# Mutating a minibinder against acyl-coenzyme A thioesterase THEM4

The target is acyl-coenzyme A thioesterase THEM4 from Acidobacteriota.

Target sequence: MATKTPARRRHAHGHDTHKIKMPKNTCFGCGKDNPDGMKLKFFIDEEQQQTVCHFRLTQKYQGPPGHAHGGIIATILDEAMGKVNKLRHVIALTKTMNVEYLKPVPLKQRLTAVGYEKSVEGRKHLNAAEIRNEAGEVLARCEGLFIAVDAEAMFKKYVR

Starting binder sequence: QYSSGMTDEELLAKLLRRGLERARAAFPEEARRSPDGKMSREAVYSALPRDELRIVRWYANGQ

A model of the two together, with the target as the first chain:
Amino acid sequence: MATKTPARRRHAHGHDTHKIKMPKNTCFGCGKDNPDGMKLKFFIDEEQQQTVCHFRLTQKYQGPPGHAHGGIIATILDEAMGKVNKLRHVIALTKTMNVEYLKPVPLKQRLTAVGYEKSVEGRKHLNAAEIRNEAGEVLARCEGLFIAVDAEAMFKKYVR
Amino acid sequence: QYSSGMTDEELLAKLLRRGLERARAAFPEEARRSPDGKMSREAVYSALPRDELRIVRWYANGQ
């Protein structure tokens, strides 16, 4: 297959005026483009092989008085576990989750969510996550089974 | 949608489609010789900005 130098377009202004923006991310948990979302920001700790998010929850996430709704807690844990799949360079989708609610998760206090891998077998990724308070107590935890998508099939739709 | 994994899948698909569209514009002779509309990885990757290419390469090396 012959590779050629791209033809230079006469409209060089298009190159300078077309700021290429990342596609929108409207995920409720981590999407920066969801105005009603949680906008959780996870970072990947490659040294510790874990995902970490430091956060606080505002009043709008309340379930019991002064504390987070259980569904919000589950969302945070799912995000923490899902980001673990990036350590494997895979995209995987949550199939099941088992959540343990150990202690109430307070609003307006510093919290940390941590995700990590437990095992991988083929396309099955078993991940885990915890929410901890500032004192290091585990307030909630989860295990989840994720199924990796066929990324090669996705590439083949567009590239040779 | 079960998790953020669906969002990452959508992101990867969008970046690959964007890269293809740009590659076809940047390498019109290769595009004309492609009956299925696809372009070489080299053409697609060269057409993506650094931060988008980094994401695409991240998943190209998946386990």
């Amino acid at each position: 297959m012959a590779t050629k130098t791209p033809a230079r377009r006469r409209h060089a202004h298009g190159h300078d005026t077309h700021k290429i923006k990342m596609p929108k991310n409207t995920c409720f948990g981590c999407g920066k483009d969801n105005p009603d979302g949680m906008k959780l920001k996870f970072f990947i700790d490659e040294e510790q092989q874990q995902t970490v998010c430091h956060f606080r929850l505002t009043q709008k996430y309340q379930g019991p008085p002064g504390h987070a709704h259980g569904g919000i807690i589950a969302t945070i844990l799912d995000e923490a576990m899902g980001k673990v799949n990036k350590l494997r360079h895979v995209i995987a989708l949550t199939k099941t989750m088992n959540v343990e609610y150990l202690k109430p998760v307070p609003l307006k206090q510093r919290l940390t969510a941590v995700g990590y891998e437990k095992s991988v077998e083929g396309r099955k990724h078993l991940n885990a996550a915890e929410i901890r308070n500032e004192a290091g107590e585990v307030l909630a935890r989860c295990e989840g089974l994720f199924i990796a998508v066929d990324a090669e099939a996705m590439f083949k739709k567009y590239v040779r | 949608q079960y998790s953020s994994g669906m969002t990452d899948e959508e992101l990867l698909a969008k970046l690959l489609r964007r890269g293809l569209e740009r590659a076809r514009a940047a390498f019109p002779e290769e595009a004309r010789r492609s009956p299925d509309g696809k372009m070489s990885r080299e053409a697609v990757y060269s057409a993506l900005p650094r931060d988008e290419l980094r994401i695409v390469r991240w998943y190209a090396n998946g386990q």

Every structure and every effect on binding described here is predicted by computation, not measured.

## Trial 1

With p.Leu16Met, p.Arg17Lys and p.Pro49Gly, the starting design becomes a better predicted binder. In binder helix 1, Met16 rests against target Phe155 and Tyr158 as leucine did, and Lys17 keeps arginine's contact with Tyr158. Loop residue 49 lets go of target Ile20. Flexible methionine may fit the aromatic rings more comfortably, but the contacts show no clear cause. All three mutations are carried forward.

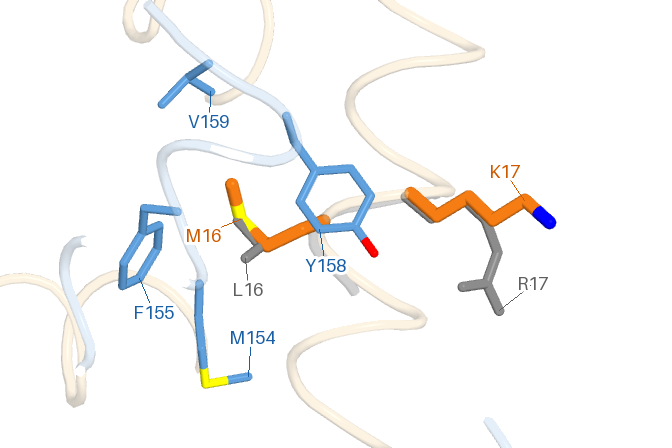
p.Leu16Met and p.Arg17Lys by target Phe155 and Tyr158, with old side chains gray, new ones orange and target residues blue. Dashes in these pictures mark polar contacts in a single prediction; the text follows the consensus of the predictions, so the two can differ.

## Trial 2

Adding p.Leu20Ile and p.Tyr59Ala gives a much poorer predicted binder, with no reliable placement on the target. Binder Leu20 lay against target Tyr158, while Tyr59, in helix 4, covered target His89, Val90 and Ile91. Alanine cannot fill a ring's space, and β-branched isoleucine suits a helix less well than leucine, so either could contribute.

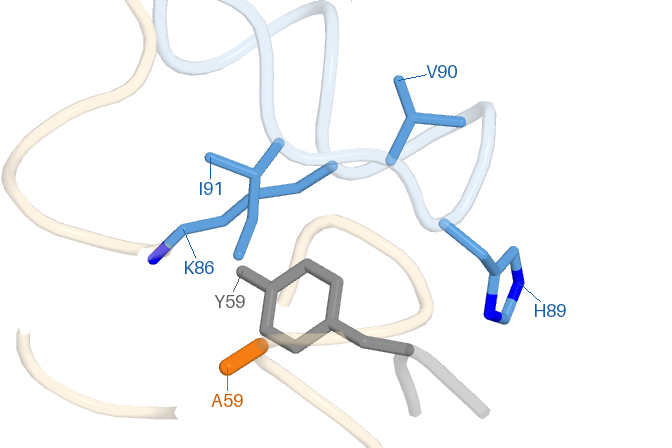
p.Tyr59Ala, overlaid on the earlier pose, near target His89, Val90 and Ile91.

## Trial 3

The variant with p.Gln1His, p.Arg18His and p.Met39Ser is a far poorer predicted binder, and its pose is uncertain. Binder Gln1 had no lasting contact, but Arg18 hydrogen-bonded to the backbone of target Lys21 and leaned on Pro23, a reach histidine probably lacks. Binder Met39 paired with target Tyr158 and Arg160 through backbone atoms, which serine also has.

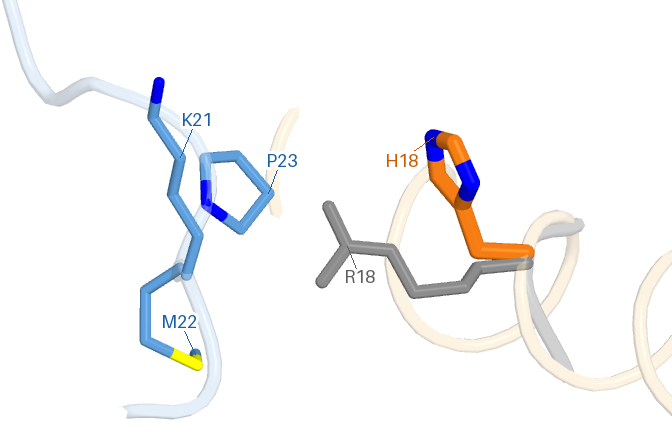
p.Arg18His, overlaid on the earlier pose, beside target Lys21, Met22 and Pro23.

## Trial 4

Together, p.Thr7Ser, p.Met39Phe and p.Gly49Met make a much poorer predicted binder. Binder residue 7 still only grazes target Asn25 and Cys27, and residue 49 stays free of the target. Phe39 keeps the backbone hydrogen bond to target Arg160 but loses the one to Tyr158, perhaps because its ring shifts the binder loop. New contacts elsewhere with target Phe155 and Met22 do not compensate.

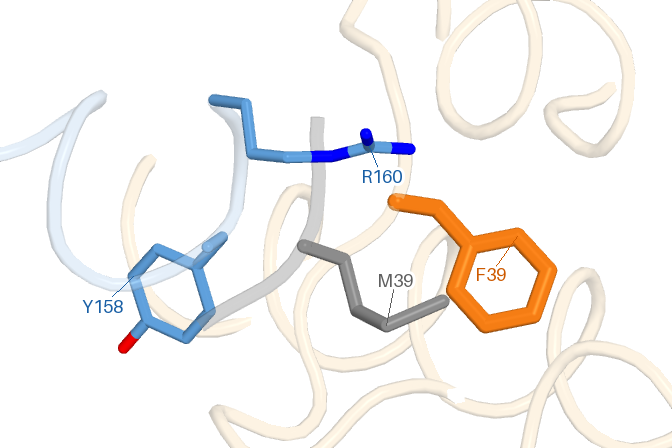
p.Met39Phe beside target Tyr158 and Arg160.

## Trial 5

Introducing p.Arg18Ile, p.Ser34Tyr and p.Asp36Glu yields a poorer predicted binder. The binder loop holds on to target Arg160: Tyr34 keeps a hydrogen bond and adds packing, and Glu36 preserves the salt bridge. Binder Ile18, which has no side-chain donor, loses both target Lys21 and Pro23, making it the likeliest cause.

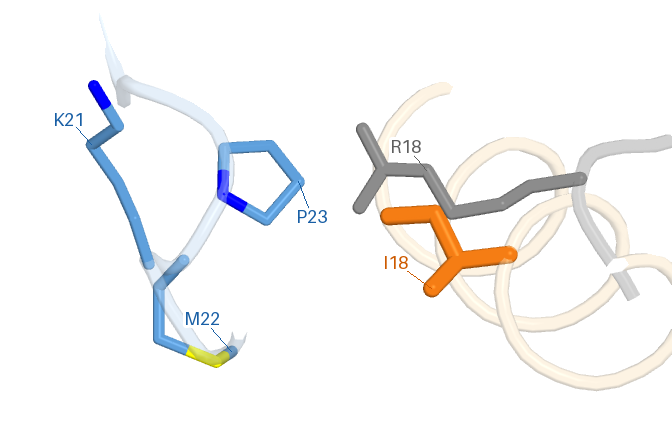
p.Arg18Ile near target Lys21, Met22 and Pro23.

## Trial 6

The pair p.Glu9Leu and p.Tyr59Leu produces a poorer predicted binder. Binder residue 9 moves from target Met154 to Val149, a reasonable partner for leucine. Leu59 only skims target His89, Val90 and Ile91, which the larger tyrosine covered. Helix 1 contacts also shift: binder Thr7 gains target Asn25 and Leu11 gains Met22, but Leu15 loses Met22 and Pro23, and Arg18 loses Pro23.

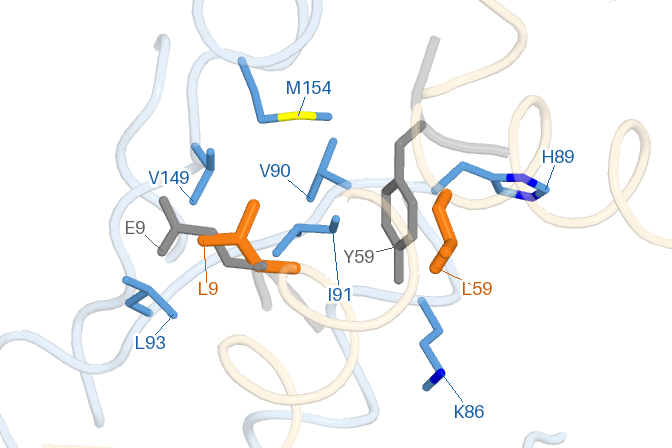
p.Tyr59Leu and p.Glu9Leu among target His89, Val90, Ile91, Val149 and Met154.

## Trial 7

Combining p.Glu21Ala, p.Arg24Lys and p.Tyr59Leu gives a far poorer predicted binder that cannot be positioned with confidence. Binder Glu21 and Arg24 had no stable target contacts, so removing the Tyr59 ring is the most direct explanation. The other two mutations could still matter by altering helix 1 itself.

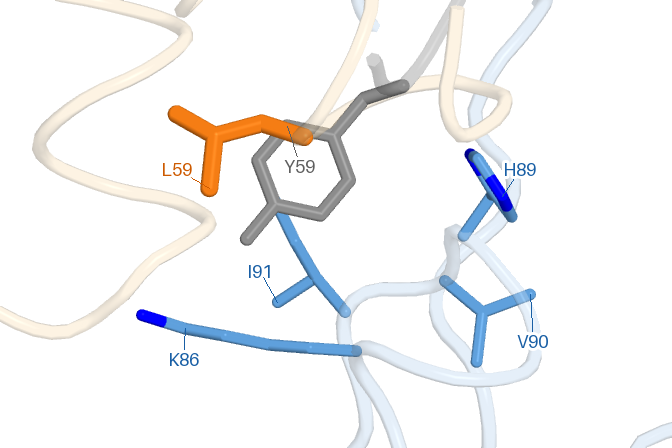
p.Tyr59Leu, overlaid on the earlier pose, near target Lys86, His89, Val90 and Ile91.

## Trial 8

A much poorer predicted binder results from p.Ser4Lys and p.Leu12Val, and no dependable pose emerges. Binder Leu12 spanned target Ile91, Met154 and Phe155, a hydrophobic cluster that shorter valine may fail to fill. Binder Ser4 lightly touched target Glu79, Gly82 and Lys83, where lysine could be crowded or repelled by Lys83.

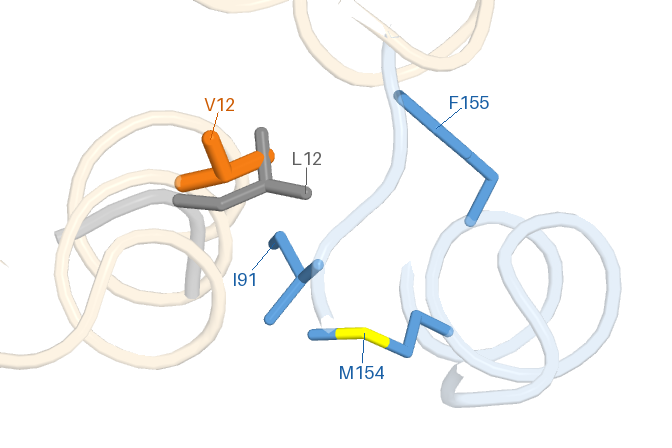
p.Leu12Val, overlaid on the earlier pose, facing target Ile91, Met154 and Phe155.

## Trial 9

With p.Ser3Gln and p.Met16Val, the design is a far poorer predicted binder. Binder Ser3 hydrogen-bonded to the backbone of target Thr94, whereas the longer glutamine merely brushes Cys27, Glu79 and Thr94. Binder Val16 retains target Phe155 and Tyr158 and adds Met154, although Glu9 loses Met154 and Lys38 loses Val159. The missing hydrogen bond and valine's low helix propensity are both plausible causes.

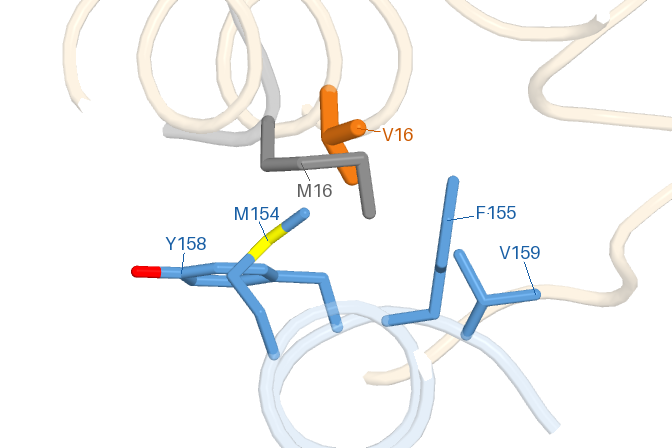
p.Met16Val against target Met154, Phe155 and Tyr158.

## Trial 10

The mutations p.Glu9Lys, p.Lys14Arg and p.Lys17Pro leave a much poorer predicted binder with an unresolved pose. The original binder residues touched target Met154, Pro23 and Tyr158, respectively. Proline lacks the amide hydrogen a helix needs and may kink helix 1, while Lys9 brings positive charge toward a lysine-rich target helix.

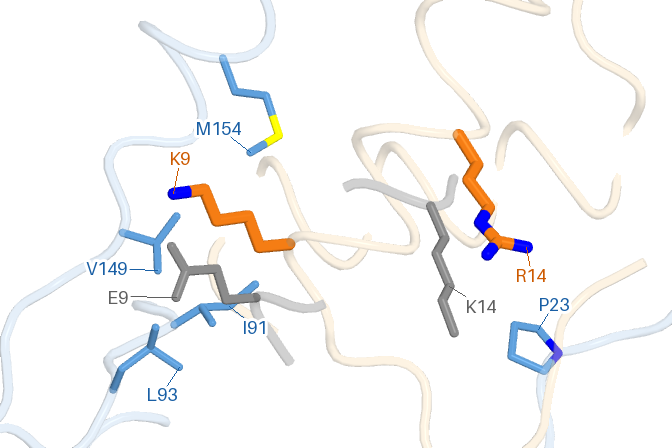
p.Glu9Lys and p.Lys14Arg near target Met154 and Pro23.

## Trial 11

Applying p.Lys17Asp, p.Arg41Ile and p.Tyr59Thr makes a far poorer predicted binder, again without a trustworthy pose. Binder Lys17 and Arg41 lay against target Tyr158 and Val159, and Tyr59 against His89, Val90 and Ile91. Each replacement is shorter and less suited to a helix, so the damage may be shared.

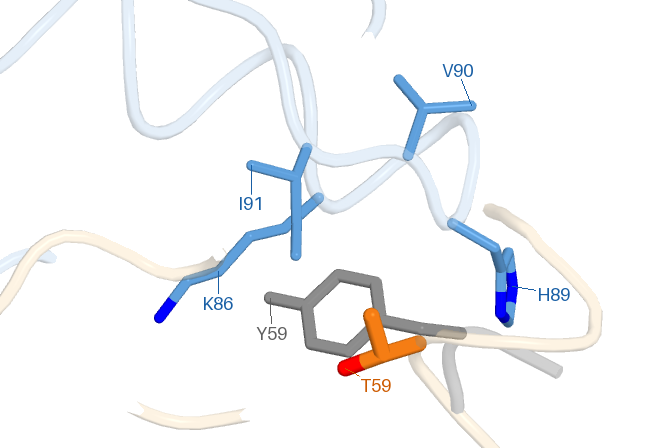
p.Tyr59Thr, overlaid on the earlier pose, near target His89, Val90 and Ile91.

## Trial 12

The set p.Gly5Tyr, p.Val44Trp and p.Glu52Tyr gives a much poorer predicted binder whose position is uncertain. Binder Gly5 sat just beside target Ile91, Ala92 and Leu93, while Val44 met Val159 and Glu52 met Met22. Large rings may not fit these spaces, particularly where glycine had no side chain at all.

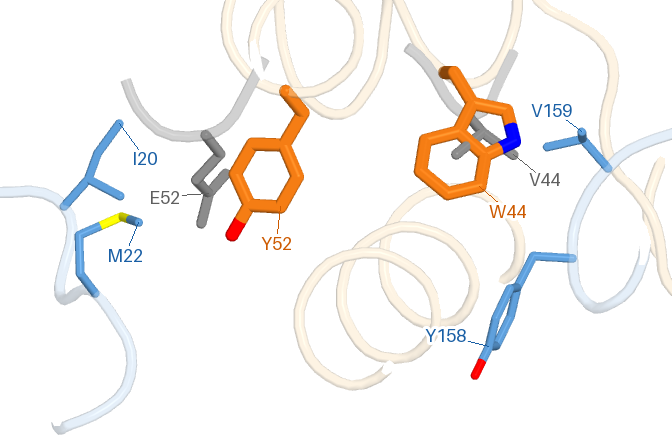
p.Val44Trp and p.Glu52Tyr, overlaid on the earlier pose, near target Val159 and Met22.

## Trial 13

Bringing together p.Lys17Arg, p.Arg18Lys and p.Tyr59Leu creates a far poorer predicted binder with no convincing pose. Binder Arg17 simply restores the starting residue beside target Tyr158. Suspicion therefore falls more on losing Arg18, which bonded to target Lys21, and Tyr59, which covered His89, Val90 and Ile91.

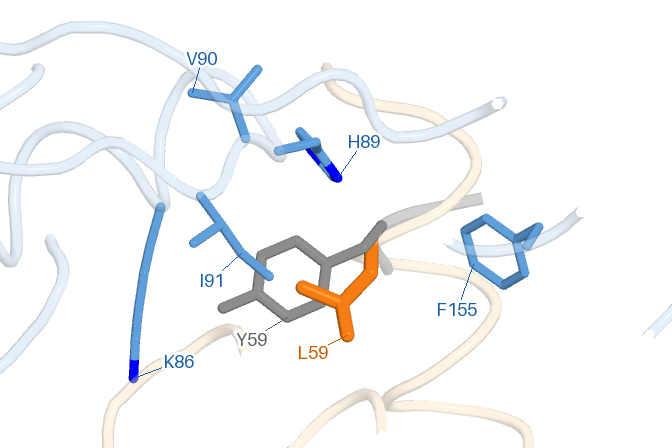
p.Tyr59Leu, overlaid on the earlier pose, near target His89, Ile91 and Phe155.

## Trial 14

With p.Glu9Leu and p.Val44Ile, the design is a much better predicted binder. Binder Leu9 trades target Met154 for Ile91 and Val149, putting a hydrocarbon side chain in a hydrophobic patch. In helix 3, Ile44 keeps target Val159 and reaches Tyr158 too. Binder Ser4 gains hydrogen bonds to target Glu79 and Lys83, and Met16 gains Met154, although Ser34 and Asp36 release Arg160.

Leu9 also appeared in trial 6, where the loss of Tyr59 may have masked a benefit, but neither mutation here is tested alone. Both are carried forward into the best design so far.

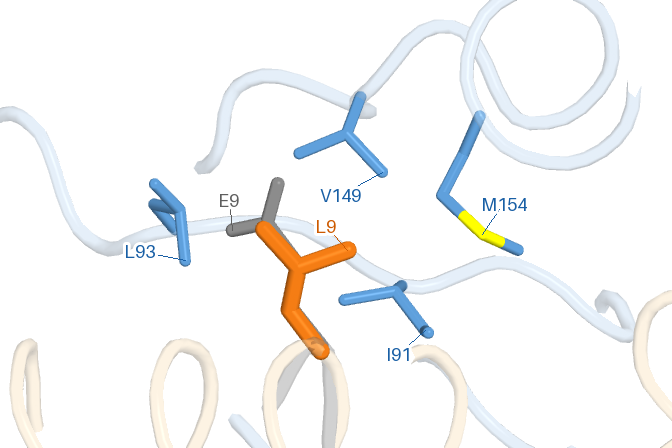
p.Glu9Leu among target Ile91, Leu93, Val149 and Met154.

## Trial 15

Against the new best design so far, p.Gln1Leu, p.Arg18Lys and p.Arg41Leu give a poorer predicted binder. Binder residue 1 loses its faint touch on target Thr94, while Leu41 settles more firmly against Val159. Lys18 lies on target Ile20, abandoning the Lys21 hydrogen bond and Pro23. Positive charge alone apparently cannot replace arginine's reach and hydrogen-bonding geometry.

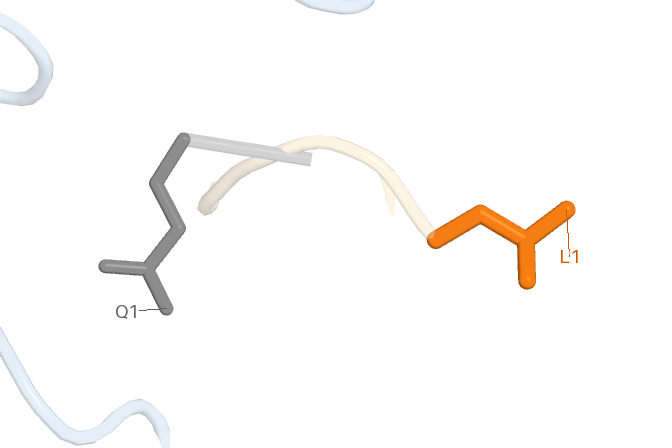
p.Gln1Leu, with the old binder overlaid on the new pose and no target residue near enough to draw.

## Trial 16

A poorer predicted binder follows from p.Leu15His, p.Arg18Asn and p.Arg41Lys. Binder His15 keeps leucine's contacts with target Met22 and Pro23, though it is more polar, and Lys41 remains marginal beside Val159. Asn18 only grazes target Lys21 and Pro23, and is probably too short to make arginine's hydrogen bond.

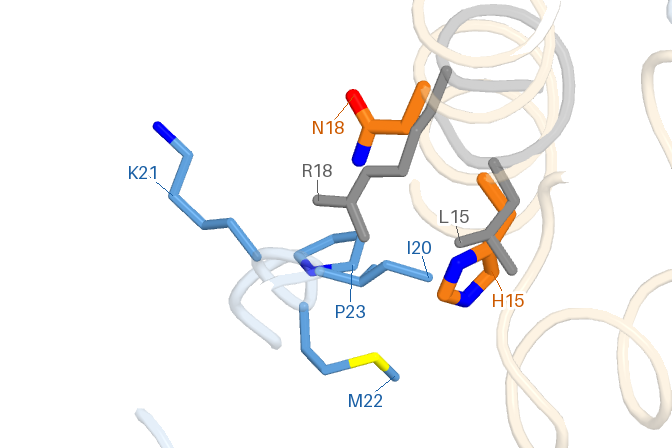
p.Leu15His and p.Arg18Asn beside target Lys21, Met22 and Pro23.

## Trial 17

The combination of p.Gln1His, p.Glu30Asp and p.Trp58Asn is a poorer predicted binder. Binder His1 loses a light contact with target Thr94, and the shorter Asp30 in helix 2 loses glutamate's salt bridge to target Arg160. Asn58 still bonds to and touches target His89, but lacks tryptophan's hydrogen bond to the Lys86 backbone. Binder Ser4 also loses both its hydrogen bonds, so several losses may add up.

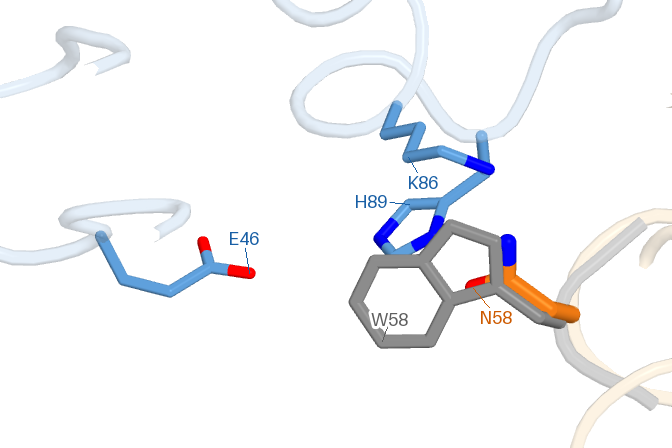
p.Trp58Asn near target Glu46, Lys86 and His89.

## The best design and what the target wants

The best design overall comes from trial 14 and carries p.Glu9Leu, p.Leu16Met, p.Arg17Lys, p.Val44Ile and p.Pro49Gly. It is a much better predicted binder than the starting design, with a confidently modelled interface.

Final binder sequence: QYSSGMTDLELLAKLMKRGLERARAAFPEEARRSPDGKMSREAIYSALGRDELRIVRWYANGQ

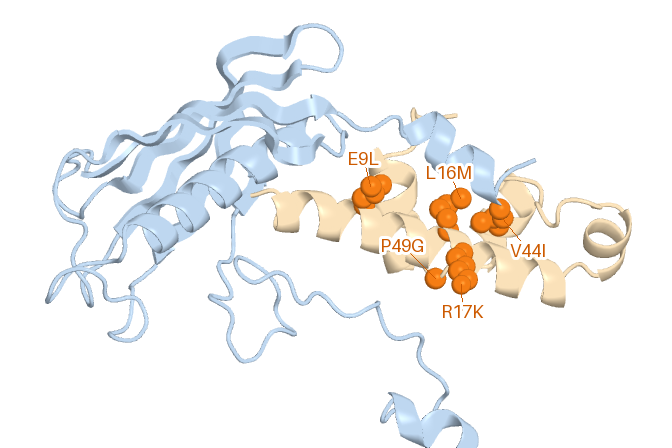
The whole final complex, with the target pale blue, the binder pale orange and side chains that differ from the start as orange spheres.

Because every trial combines mutations, preferences at single positions are inferences. The predictions favor a hydrophobic face on binder helix 1, with Leu9, Leu12, Met16 and Leu20 covering target Ile91, Val149, Met154, Phe155 and Tyr158. Binder Ile44 extends this packing to target Val159, while Leu11 and Leu15 lie against Pro23.

Around that core, they favor the large rings of binder Trp58 and Tyr59 by target Lys86 and His89 to Ile91, and Arg18 reaching the target Lys21 backbone. Every variant replacing Tyr59 or Arg18 is a poorer predicted binder. Binder Ser4 bonds to target Glu79 and Lys83, acidic Asp8 and Glu30 pair with Lys86 and Arg160, and the Met39 backbone bonds to Tyr158 and Arg160.

The predictions argue against shrinking these anchors, enlarging binder positions 3 to 5, putting bulky rings at 39, 44 or 52, and introducing proline or β-branched residues into helix 1.